A protein surface that mixes greasy side chains with polar and charged ones poses an awkward problem: a binder has to cover the former without stripping the latter of water and leaving them unpaired. The site on the XisI protein was of this kind, spread over loops, helices and strands, and the binder was an antibody Fv. Every structure and outcome described here came from a model's prediction, not from an experiment.

The target sequence was: MDKITQYQQIILALLQEYAAIKKTLTPGITSQLLIDRENHHYQLLSIGWHNNRFTYTIAFHFDIIDGKIWIQQNNTDALIADELVEKGVSREDIVLGFVPEKAREYSGYGMG

The starting Fv was: VH: QITLKESGPTLVKPTQTLTLTCTFSGFSLIPGNVFGSWIRQPPGKALEWLASISGNELEIYNPSLKSRLTVTKDTSKNQVVLTMTNMDPVDTATYYCARLDNDVFDYWGQGTLVTVSS VL: DIQMTQSPSSLSTSVGDRVTITCRASQDISNELAWYQQKPGKAPKLLIYDATSLQSGVASRFSGSGSGTDFTFTISSLQPEDVATYFCQQYYSVHPTFGQGTKLEIK

Predicted complex (target, then binder):
Amino acid sequence: MDKITQYQQIILALLQEYAAIKKTLTPGITSQLLIDRENHHYQLLSIGWHNNRFTYTIAFHFDIIDGKIWIQQNNTDALIADELVEKGVSREDIVLGFVPEKAREYSGYGMG
Amino acid sequence: QITLKESGPTLVKPTQTLTLTCTFSGFSLIPGNVFGSWIRQPPGKALEWLASISGNELEIYNPSLKSRLTVTKDTSKNQVVLTMTNMDPVDTATYYCARLDNDVFDYWGQGTLVTVSS
Amino acid sequence: DIQMTQSPSSLSTSVGDRVTITCRASQDISNELAWYQQKPGKAPKLLIYDATSLQSGVASRFSGSGSGTDFTFTISSLQPEDVATYFCQQYYSVHPTFGQGTKLEIK
Repeated sequence: MDKITQYQQIILALLQEYAAIKKTLTPGITSQLLIDRENHHYQLLSIGWHNNRFTYTIAFHFDIIDGKIWIQQNNTDALIADELVEKGVSREDIVLGFVPEKAREYSGYGMG
Repeated sequence: QITLKESGPTLVKPTQTLTLTCTFSGFSLIPGNVFGSWIRQPPGKALEWLASISGNELEIYNPSLKSRLTVTKDTSKNQVVLTMTNMDPVDTATYYCARLDNDVFDYWGQGTLVTVSS
Repeated sequence: DIQMTQSPSSLSTSVGDRVTITCRASQDISNELAWYQQKPGKAPKLLIYDATSLQSGVASRFSGSGSGTDFTFTISSLQPEDVATYFCQQYYSVHPTFGQGTKLEIK
């Protein structure tokens, strides 16, 4: 199995785990998994009405760019980069896309 | 409405460890692109940035003070905690917490004066 | 370590006057500079970011200019409520540094 396919499977497994957790938390709010397999865009979002408030929130956004996983959004308190490492992703292949480029060298992950 | 508030001791003896807590509301560190930060201002002197922490494990320290500083967070309590070891009278200053967003400090706490004396 | 040098260190002028404060960086910082206002006993307030951009809710009499190493902060017509100390801050480096401040008074 090539690296990009392995990374895709890891991302999808993580997003499905979090989708299952979010499904049980708030009535009226659903999780949607938005997947572009061809261009390697992977999102988990929450959407819906609860207590007269509309929710539309992206929990995670991952891209695979040049063989690296870019974490473009993490709106959770999860240490998602560490979870990727635990599932077999090399630290140098993870980029914190939401962090300014000048700060990435202090992350312990890749530079992009 | 975004607010930040510093709490902790106002008097510390030389060599002791200072621990300050910043409690904030109206925003979250969870997105990871927003940092909780500590800045100090000695009386009559310039502001000095100490450390910043994001909700996603990124900690950045002033290199001249890094050996004495630890910044931690508790996102469930909306808190950022600064620990500074081996305090000295020259560390007497007003300590601020602030939100770092897009590399600028857009919201500040009121500050707390910490005096270091024997 | 990027040093920020402000001039003057203090300034006393009249209501309605144009006020100019300068900030010089020890190296090229592009436009990555902010200006803050700090009133006595209060925390700093962000006025200008990216050298020239006005923060939301800030009066239009405040402006900034410059790039590279030399930056200018201007109050077009001084008001009584503008009595404060003004600071520049660079964010070109991941380690921000501040100018020493300019204390502005009304004579």

Binder residues carry HC or LC for the heavy or light chain, and unprefixed residues belong to the target. Numbering runs sequentially along each chain and follows no antibody scheme. Each mutant was made from, and compared with, the reference, meaning the best design so far.

The first substitution, HC I30L, changed a CDR-H1 isoleucine that lay against Asn75 and Thr76. Its predicted effect on affinity was negligible, and the starting design remained the reference. The leucine only grazed Asn75, while elsewhere LC Val94 gained contact with Lys102 and HC Glu57 left Leu79. These small gains and losses may have cancelled.

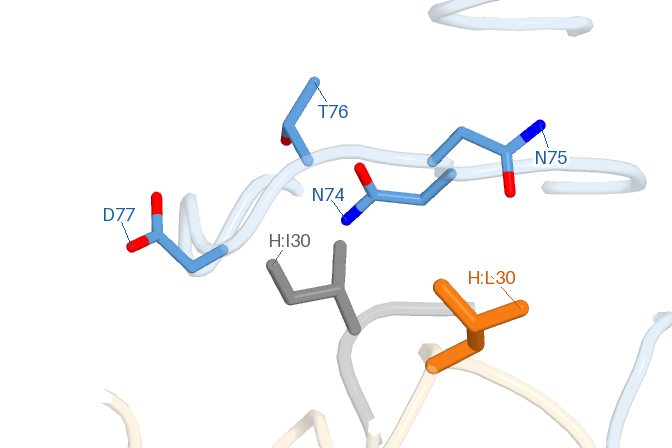
HC I30L beside Asn74, Asn75, Thr76 and Asp77, with the old side chain in gray, the new one in orange and target residues in blue. Throughout, dashed lines are the polar contacts of just the one model drawn; a bond that most other predictions lack is treated as absent in the text.

LC V94E put an acid in CDR-L3, where valine had rested on the helical residues Ala103 and Tyr106. In the model, this left the Fv worse at binding, and valine stayed. No reliable pose emerged, but a carboxylate would presumably pay to shed its water against a methyl group and an aromatic ring.

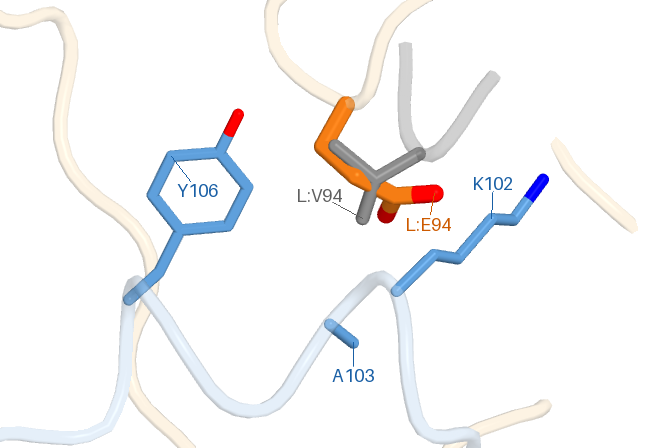
LC V94E with Lys102, Ala103 and Tyr106.

HC G32L added a side chain to a CDR-H1 glycine that brushed Phe98 and Val99. Against the reference, it lowered predicted affinity and was dropped. The mutant could not be placed with confidence. Leucine may have been too bulky, or the loop may have needed glycine's backbone freedom.

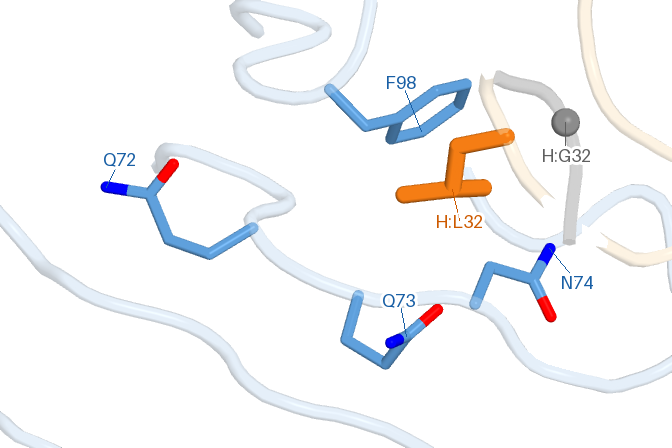
HC G32L with Gln72, Gln73, Asn74 and Phe98.

HC E57N shortened and neutralized a CDR-H2 glutamate that touched Leu79 and sat near the like charge of Asp82. The mutant was expected to stick about as tightly as before, so the reference stood. Its geometry was uncertain, though any relief from repulsion might have been offset by lost packing.

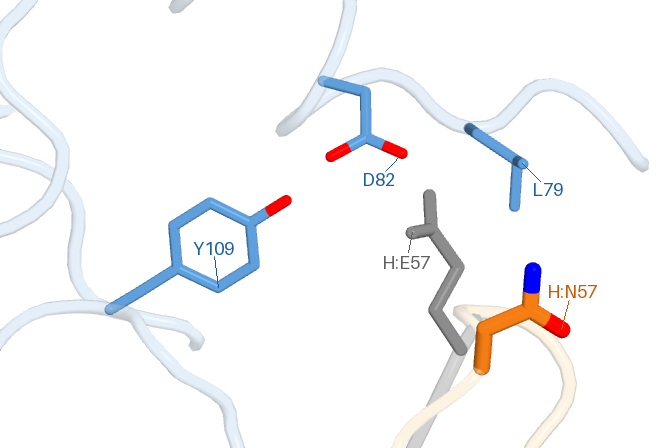
HC E57N with Leu79, Asp82 and Tyr109.

HC P31N and HC N56D came together. The CDR-H1 proline had skimmed Gln73, Asn74, Asn75 and Phe98, and the CDR-H2 asparagine had leaned on Phe98. Modelled engagement of the target was reduced, and the pair was set aside. Without a trustworthy pose, neither substitution could be singled out as the cause.

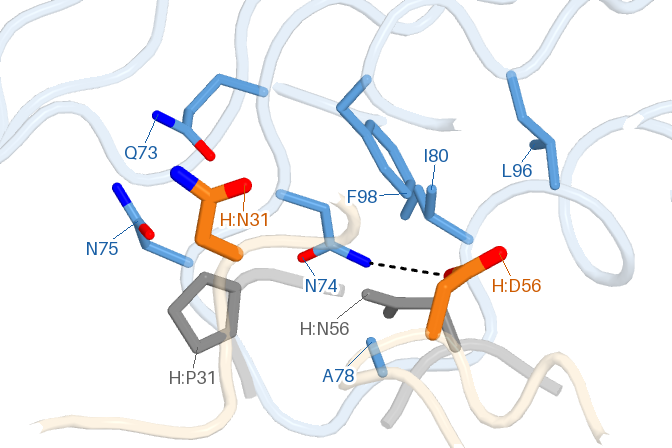
HC P31N and HC N56D amid Gln73, Asn74, Asn75, Ile80 and Phe98.

LC V94D and LC H95W altered neighbors in CDR-L3. The valine had contacted Ala103 and Tyr106, while the histidine both packed against Tyr106 and hydrogen-bonded to it. The calculations indicated that the pair disfavored complex formation, and it was not kept. The bound geometry was unresolved. An acid might again have suited the valine's site poorly, but the larger indole could also have interfered.

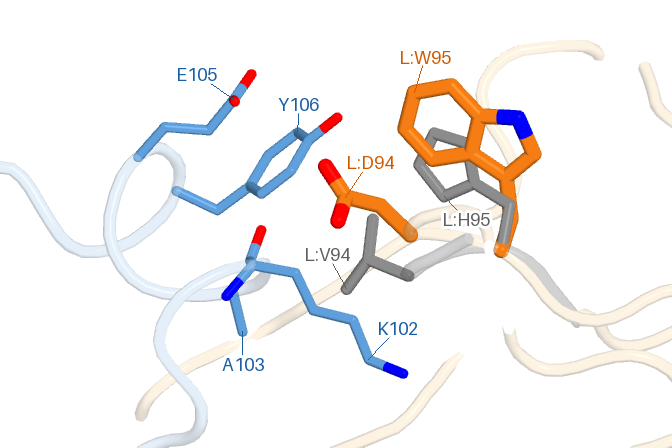
LC V94D and LC H95W laid onto the earlier design's pose, with Lys102, Ala103, Glu105 and Tyr106.

HC N56L replaced the amide lying against Phe98 with a hydrocarbon of similar size. The predicted effect on affinity was detrimental, so asparagine remained. There was no dependable structure to inspect, but the result suggested that this position preferred a polar group despite its aromatic neighbor.

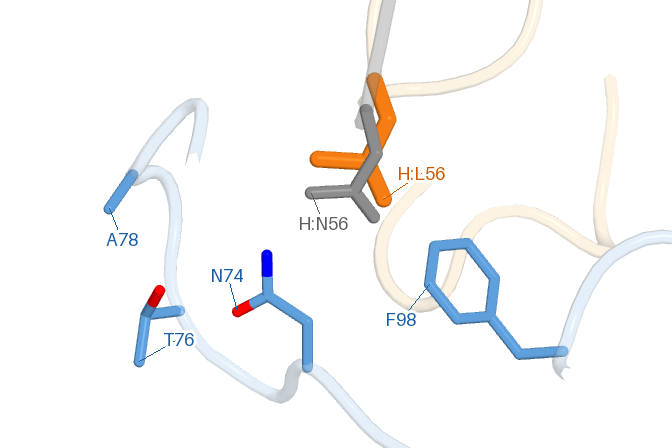
HC N56L with Asn74, Thr76, Ala78 and Phe98.

HC P31E was combined with HC D101Y, changing the proline that skimmed Gln73 through Asn75 and Phe98, and a CDR-H3 aspartate with no persistent target contact. The model made this mutant a poorer binder, and it was discarded. With no convincing pose, the cost of a new charge in one loop could not be separated from that of new bulk in the other.

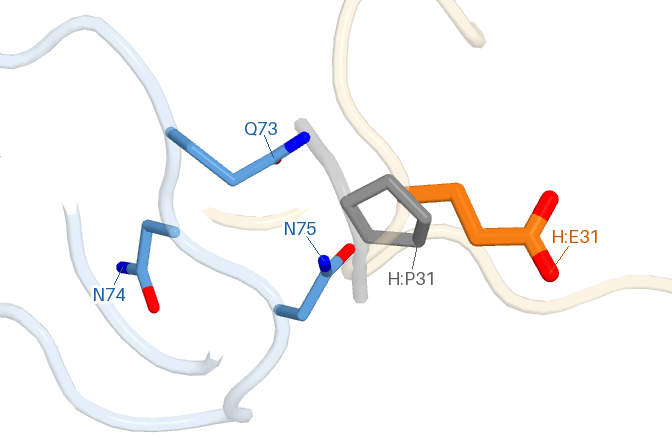
HC P31E laid onto the earlier design's pose, with Gln73, Asn74 and Asn75.

HC S54Y and HC N56D both fell in CDR-H2, where the serine had made no lasting contact and the asparagine had lain against Phe98. Together they raised predicted affinity greatly, and this mutant became the reference.

The pose shifted. HC Tyr54 now covered Val99, Pro100 and Ala103, while HC Asp56 touched Asp77 despite their like charges. HC Phe35 reached Phe98, HC Leu58 reached Ala103, and HC Glu57 hydrogen-bonded to the Ile80 backbone. In exchange, HC Ile30 left Thr76 and LC His95 lost its hydrogen bond to Tyr106. Burying a nonpolar patch beyond serine's reach was a plausible source of the gain, although this mutant alone could not apportion the credit.

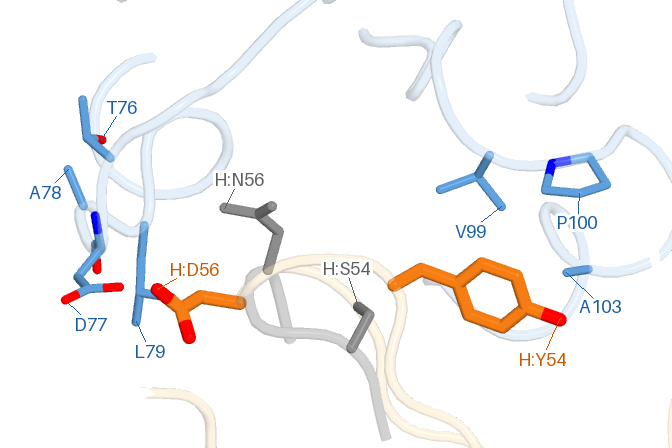
HC S54Y and HC N56D with Asp77, Leu79, Val99, Pro100 and Ala103.

HC Y54F removed the hydroxyl from the ring covering Val99, Pro100 and Ala103. The Fv was predicted to hold on about as well as before, and tyrosine was retained. Phenylalanine met the same residues, which implied that the hydroxyl contributed little.

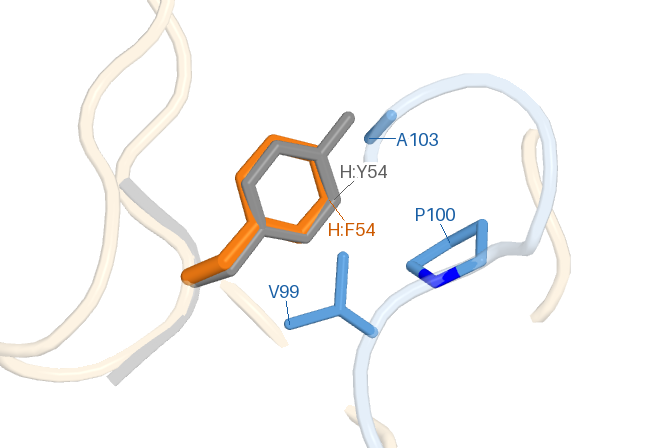
HC Y54F with Val99, Pro100 and Ala103.

HC Y54N exchanged the ring on that same patch for a small amide. Computed engagement fell far below that of the reference, which stayed in place. No credible pose was found. Because HC Asp56 was still present, the loss pointed to a real dependence on HC position 54, probably because asparagine was too short and polar to cover the patch.

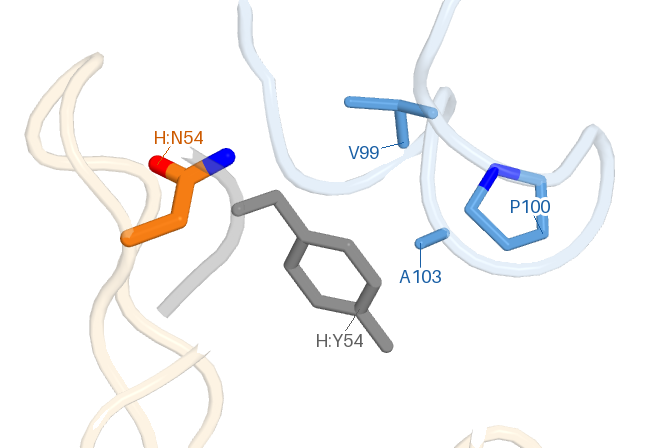
HC Y54N with Val99, Pro100 and Ala103.

LC Y91L changed a CDR-L3 residue that hydrogen-bonded to Lys102 through its backbone. By calculation it was neutral toward complex formation, and it was not adopted. Leucine preserved the bond, as one might expect of an interaction made by the main chain.

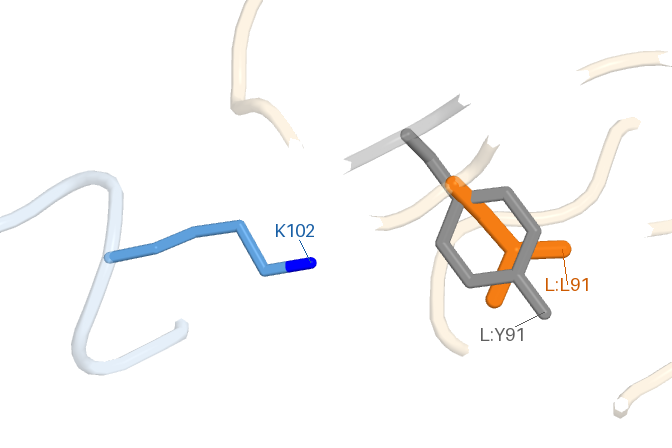
LC Y91L beside Lys102.

HC I60L moved the branch point of a CDR-H2 side chain that contacted Ala103 and Tyr106. No appreciable effect on affinity was predicted, and isoleucine stayed. Leucine kept Tyr106 but lost Ala103, which also slipped away from HC Tyr54. Those particular contacts with the alanine seemed to be dispensable.

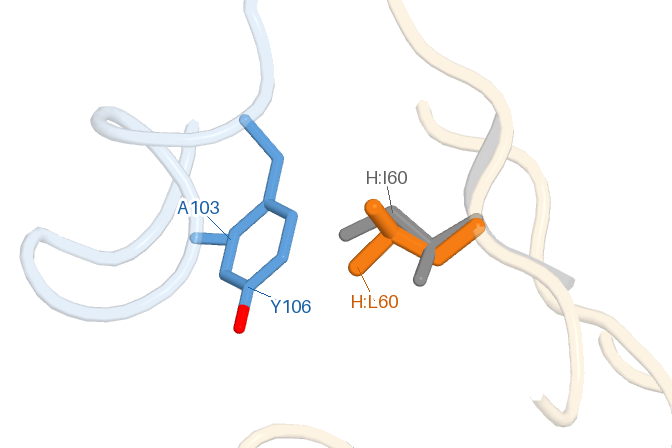
HC I60L with Ala103 and Tyr106.

HC Y54M and LC Y91E replaced both the ring over Val99, Pro100 and Ala103 and the tyrosine whose backbone bound Lys102. In the model, binding appeared no better or worse, leaving the reference unchanged. Methionine covered Val99 and Ala103, glutamate kept the backbone bond, and HC Ile60 lost Ala103. A long nonpolar chain could apparently stand in for the ring, although compensation between the substitutions could not be excluded.

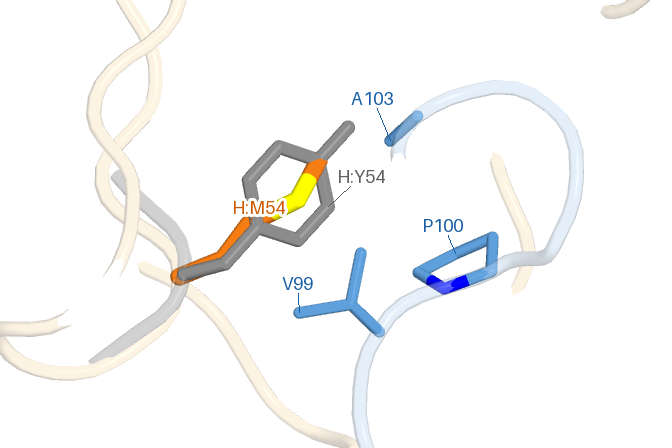
HC Y54M with Val99, Pro100 and Ala103.

HC E57N was then made in the current reference, where the glutamate lay against Leu79, Leu96 and Phe98 and hydrogen-bonded to Asn74 and the Ile80 backbone. From this baseline it raised predicted affinity, and the mutant became the reference.

Asparagine touched only Leu79, and the pose moved again. HC Gly32 formed a main-chain hydrogen bond with the Asn74 backbone, HC Ile30 recovered Thr76, and LC His95 regained its bond to Tyr106. HC Phe35 left Phe98, and HC Asp56 escaped the nearby charge of Asp77. Withdrawing a carboxylate from greasy surroundings and easing that repulsion may both have helped. The same substitution had been neutral earlier, so its value seemed to depend on the pose.

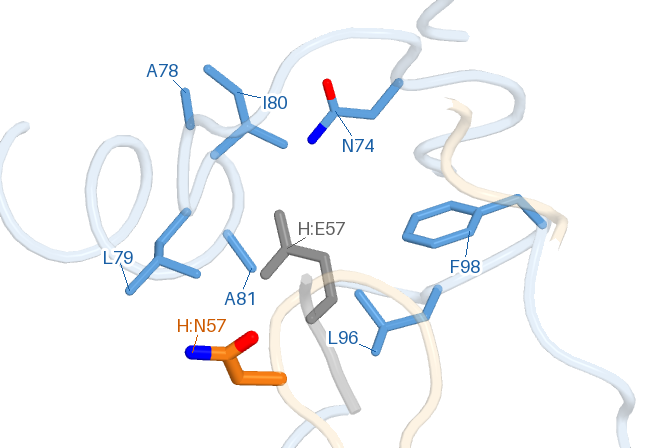
HC E57N with Asn74, Leu79, Ile80, Leu96 and Phe98.

HC Y54D put an acid in place of the ring on Val99, Pro100 and Ala103, and came with LC Y92L at a CDR-L3 tyrosine that grazed Lys102. This mutant was expected to stick far less tightly and was rejected. Its placement was unreliable. A short, charged side chain on the nonpolar patch was the likely problem, given the asparagine result there, but the LC substitution was never tested alone.

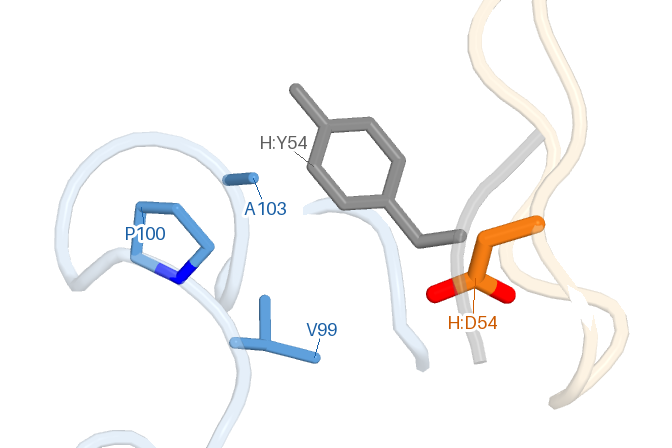
HC Y54D with Val99, Pro100 and Ala103.

HC P31N, this time by itself, replaced a proline that now lightly touched Asn74 and Asn75. Modelled engagement improved, making this the new reference. The asparagine itself only brushed Asn75. However, HC Gly32 traded its backbone bond with Asn74 for one to Asn75, and HC Asn33 gained a hydrogen bond to Gln73, while LC His95 lost its bond to Tyr106.

Removing proline's constraint probably let the neighboring residues settle against these amides. Both members of the unfavorable early pair, HC P31N and HC N56D, were now in the reference, accompanied by other changes in CDR-H2.

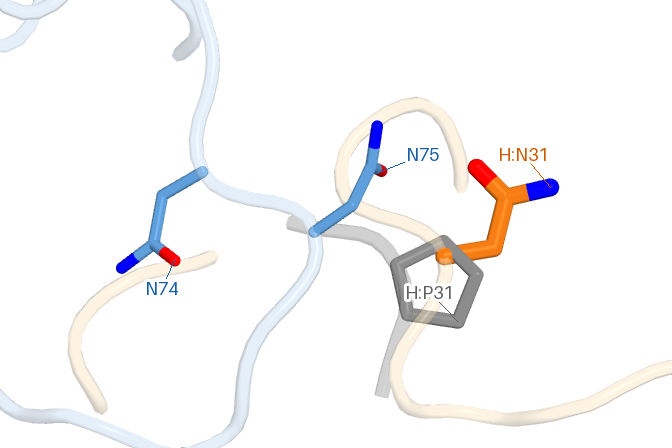
HC P31N with Asn74 and Asn75.

LC H95F replaced a histidine left in only glancing contact with Tyr106. The calculations indicated little change in complex formation, and histidine was kept. Phenylalanine did pack against Tyr106, and the contacts did not explain why this brought no benefit.

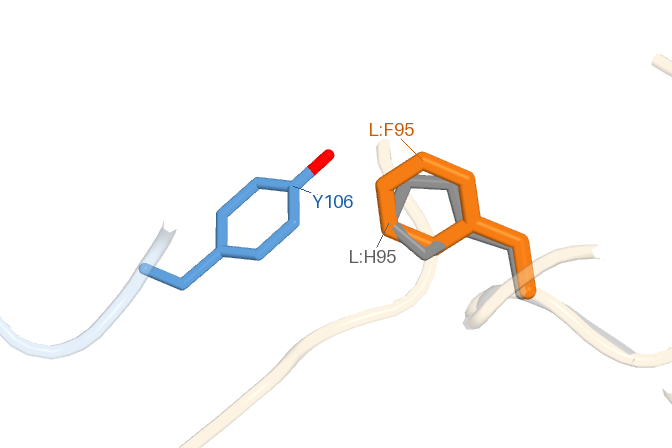
LC H95F beside Tyr106.

The best design overall carried HC P31N, HC S54Y, HC N56D and HC E57N with an unchanged LC, and was predicted to bind far better than the starting Fv.

Its sequence was: VH: QITLKESGPTLVKPTQTLTLTCTFSGFSLINGNVFGSWIRQPPGKALEWLASIYGDNLEIYNPSLKSRLTVTKDTSKNQVVLTMTNMDPVDTATYYCARLDNDVFDYWGQGTLVTVSS VL: DIQMTQSPSSLSTSVGDRVTITCRASQDISNELAWYQQKPGKAPKLLIYDATSLQSGVASRFSGSGSGTDFTFTISSLQPEDVATYFCQQYYSVHPTFGQGTKLEIK

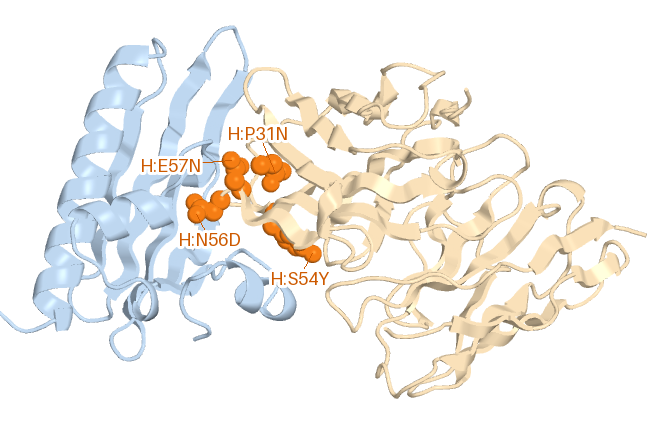
The whole final complex, with the target in pale blue, the binder in pale orange and side chains that differ from the start as orange spheres.

In the final, confidently modelled interface, HC Tyr54 covered Val99, Pro100 and Ala103. The predictions favored a sizeable nonpolar surface there: tyrosine and phenylalanine served alike, as did methionine in a double mutant. HC Leu58, HC Ile60 and LC Val94 continued the aliphatic packing around Tyr106. Lys102 formed salt bridges with HC Asp103 and LC Glu32, neither of which was varied, and a hydrogen bond with the backbone of LC Tyr91, whose side chain was replaceable.

Elsewhere, the predictions favored short polar residues once HC Tyr54 was present. HC Asp56 and a neutral HC Asn57 sat against Leu79, with the aspartate bonded to the Ile80 backbone. HC Asn31, HC Gly32 and HC Asn33 formed an apparently adaptable segment that hydrogen-bonded to Asn75 and Gln73, supported by HC Ile30 on Asn75 and Thr76 and by framework HC Thr75 on Asp77.

The predictions argued against small polar or acidic residues at HC position 54, acids at LC position 94 and, at least in the starting background, leucine at HC positions 32 and 56. They also favored revisiting polar substitutions after a change in pose, since one that did nothing in one setting could help in another.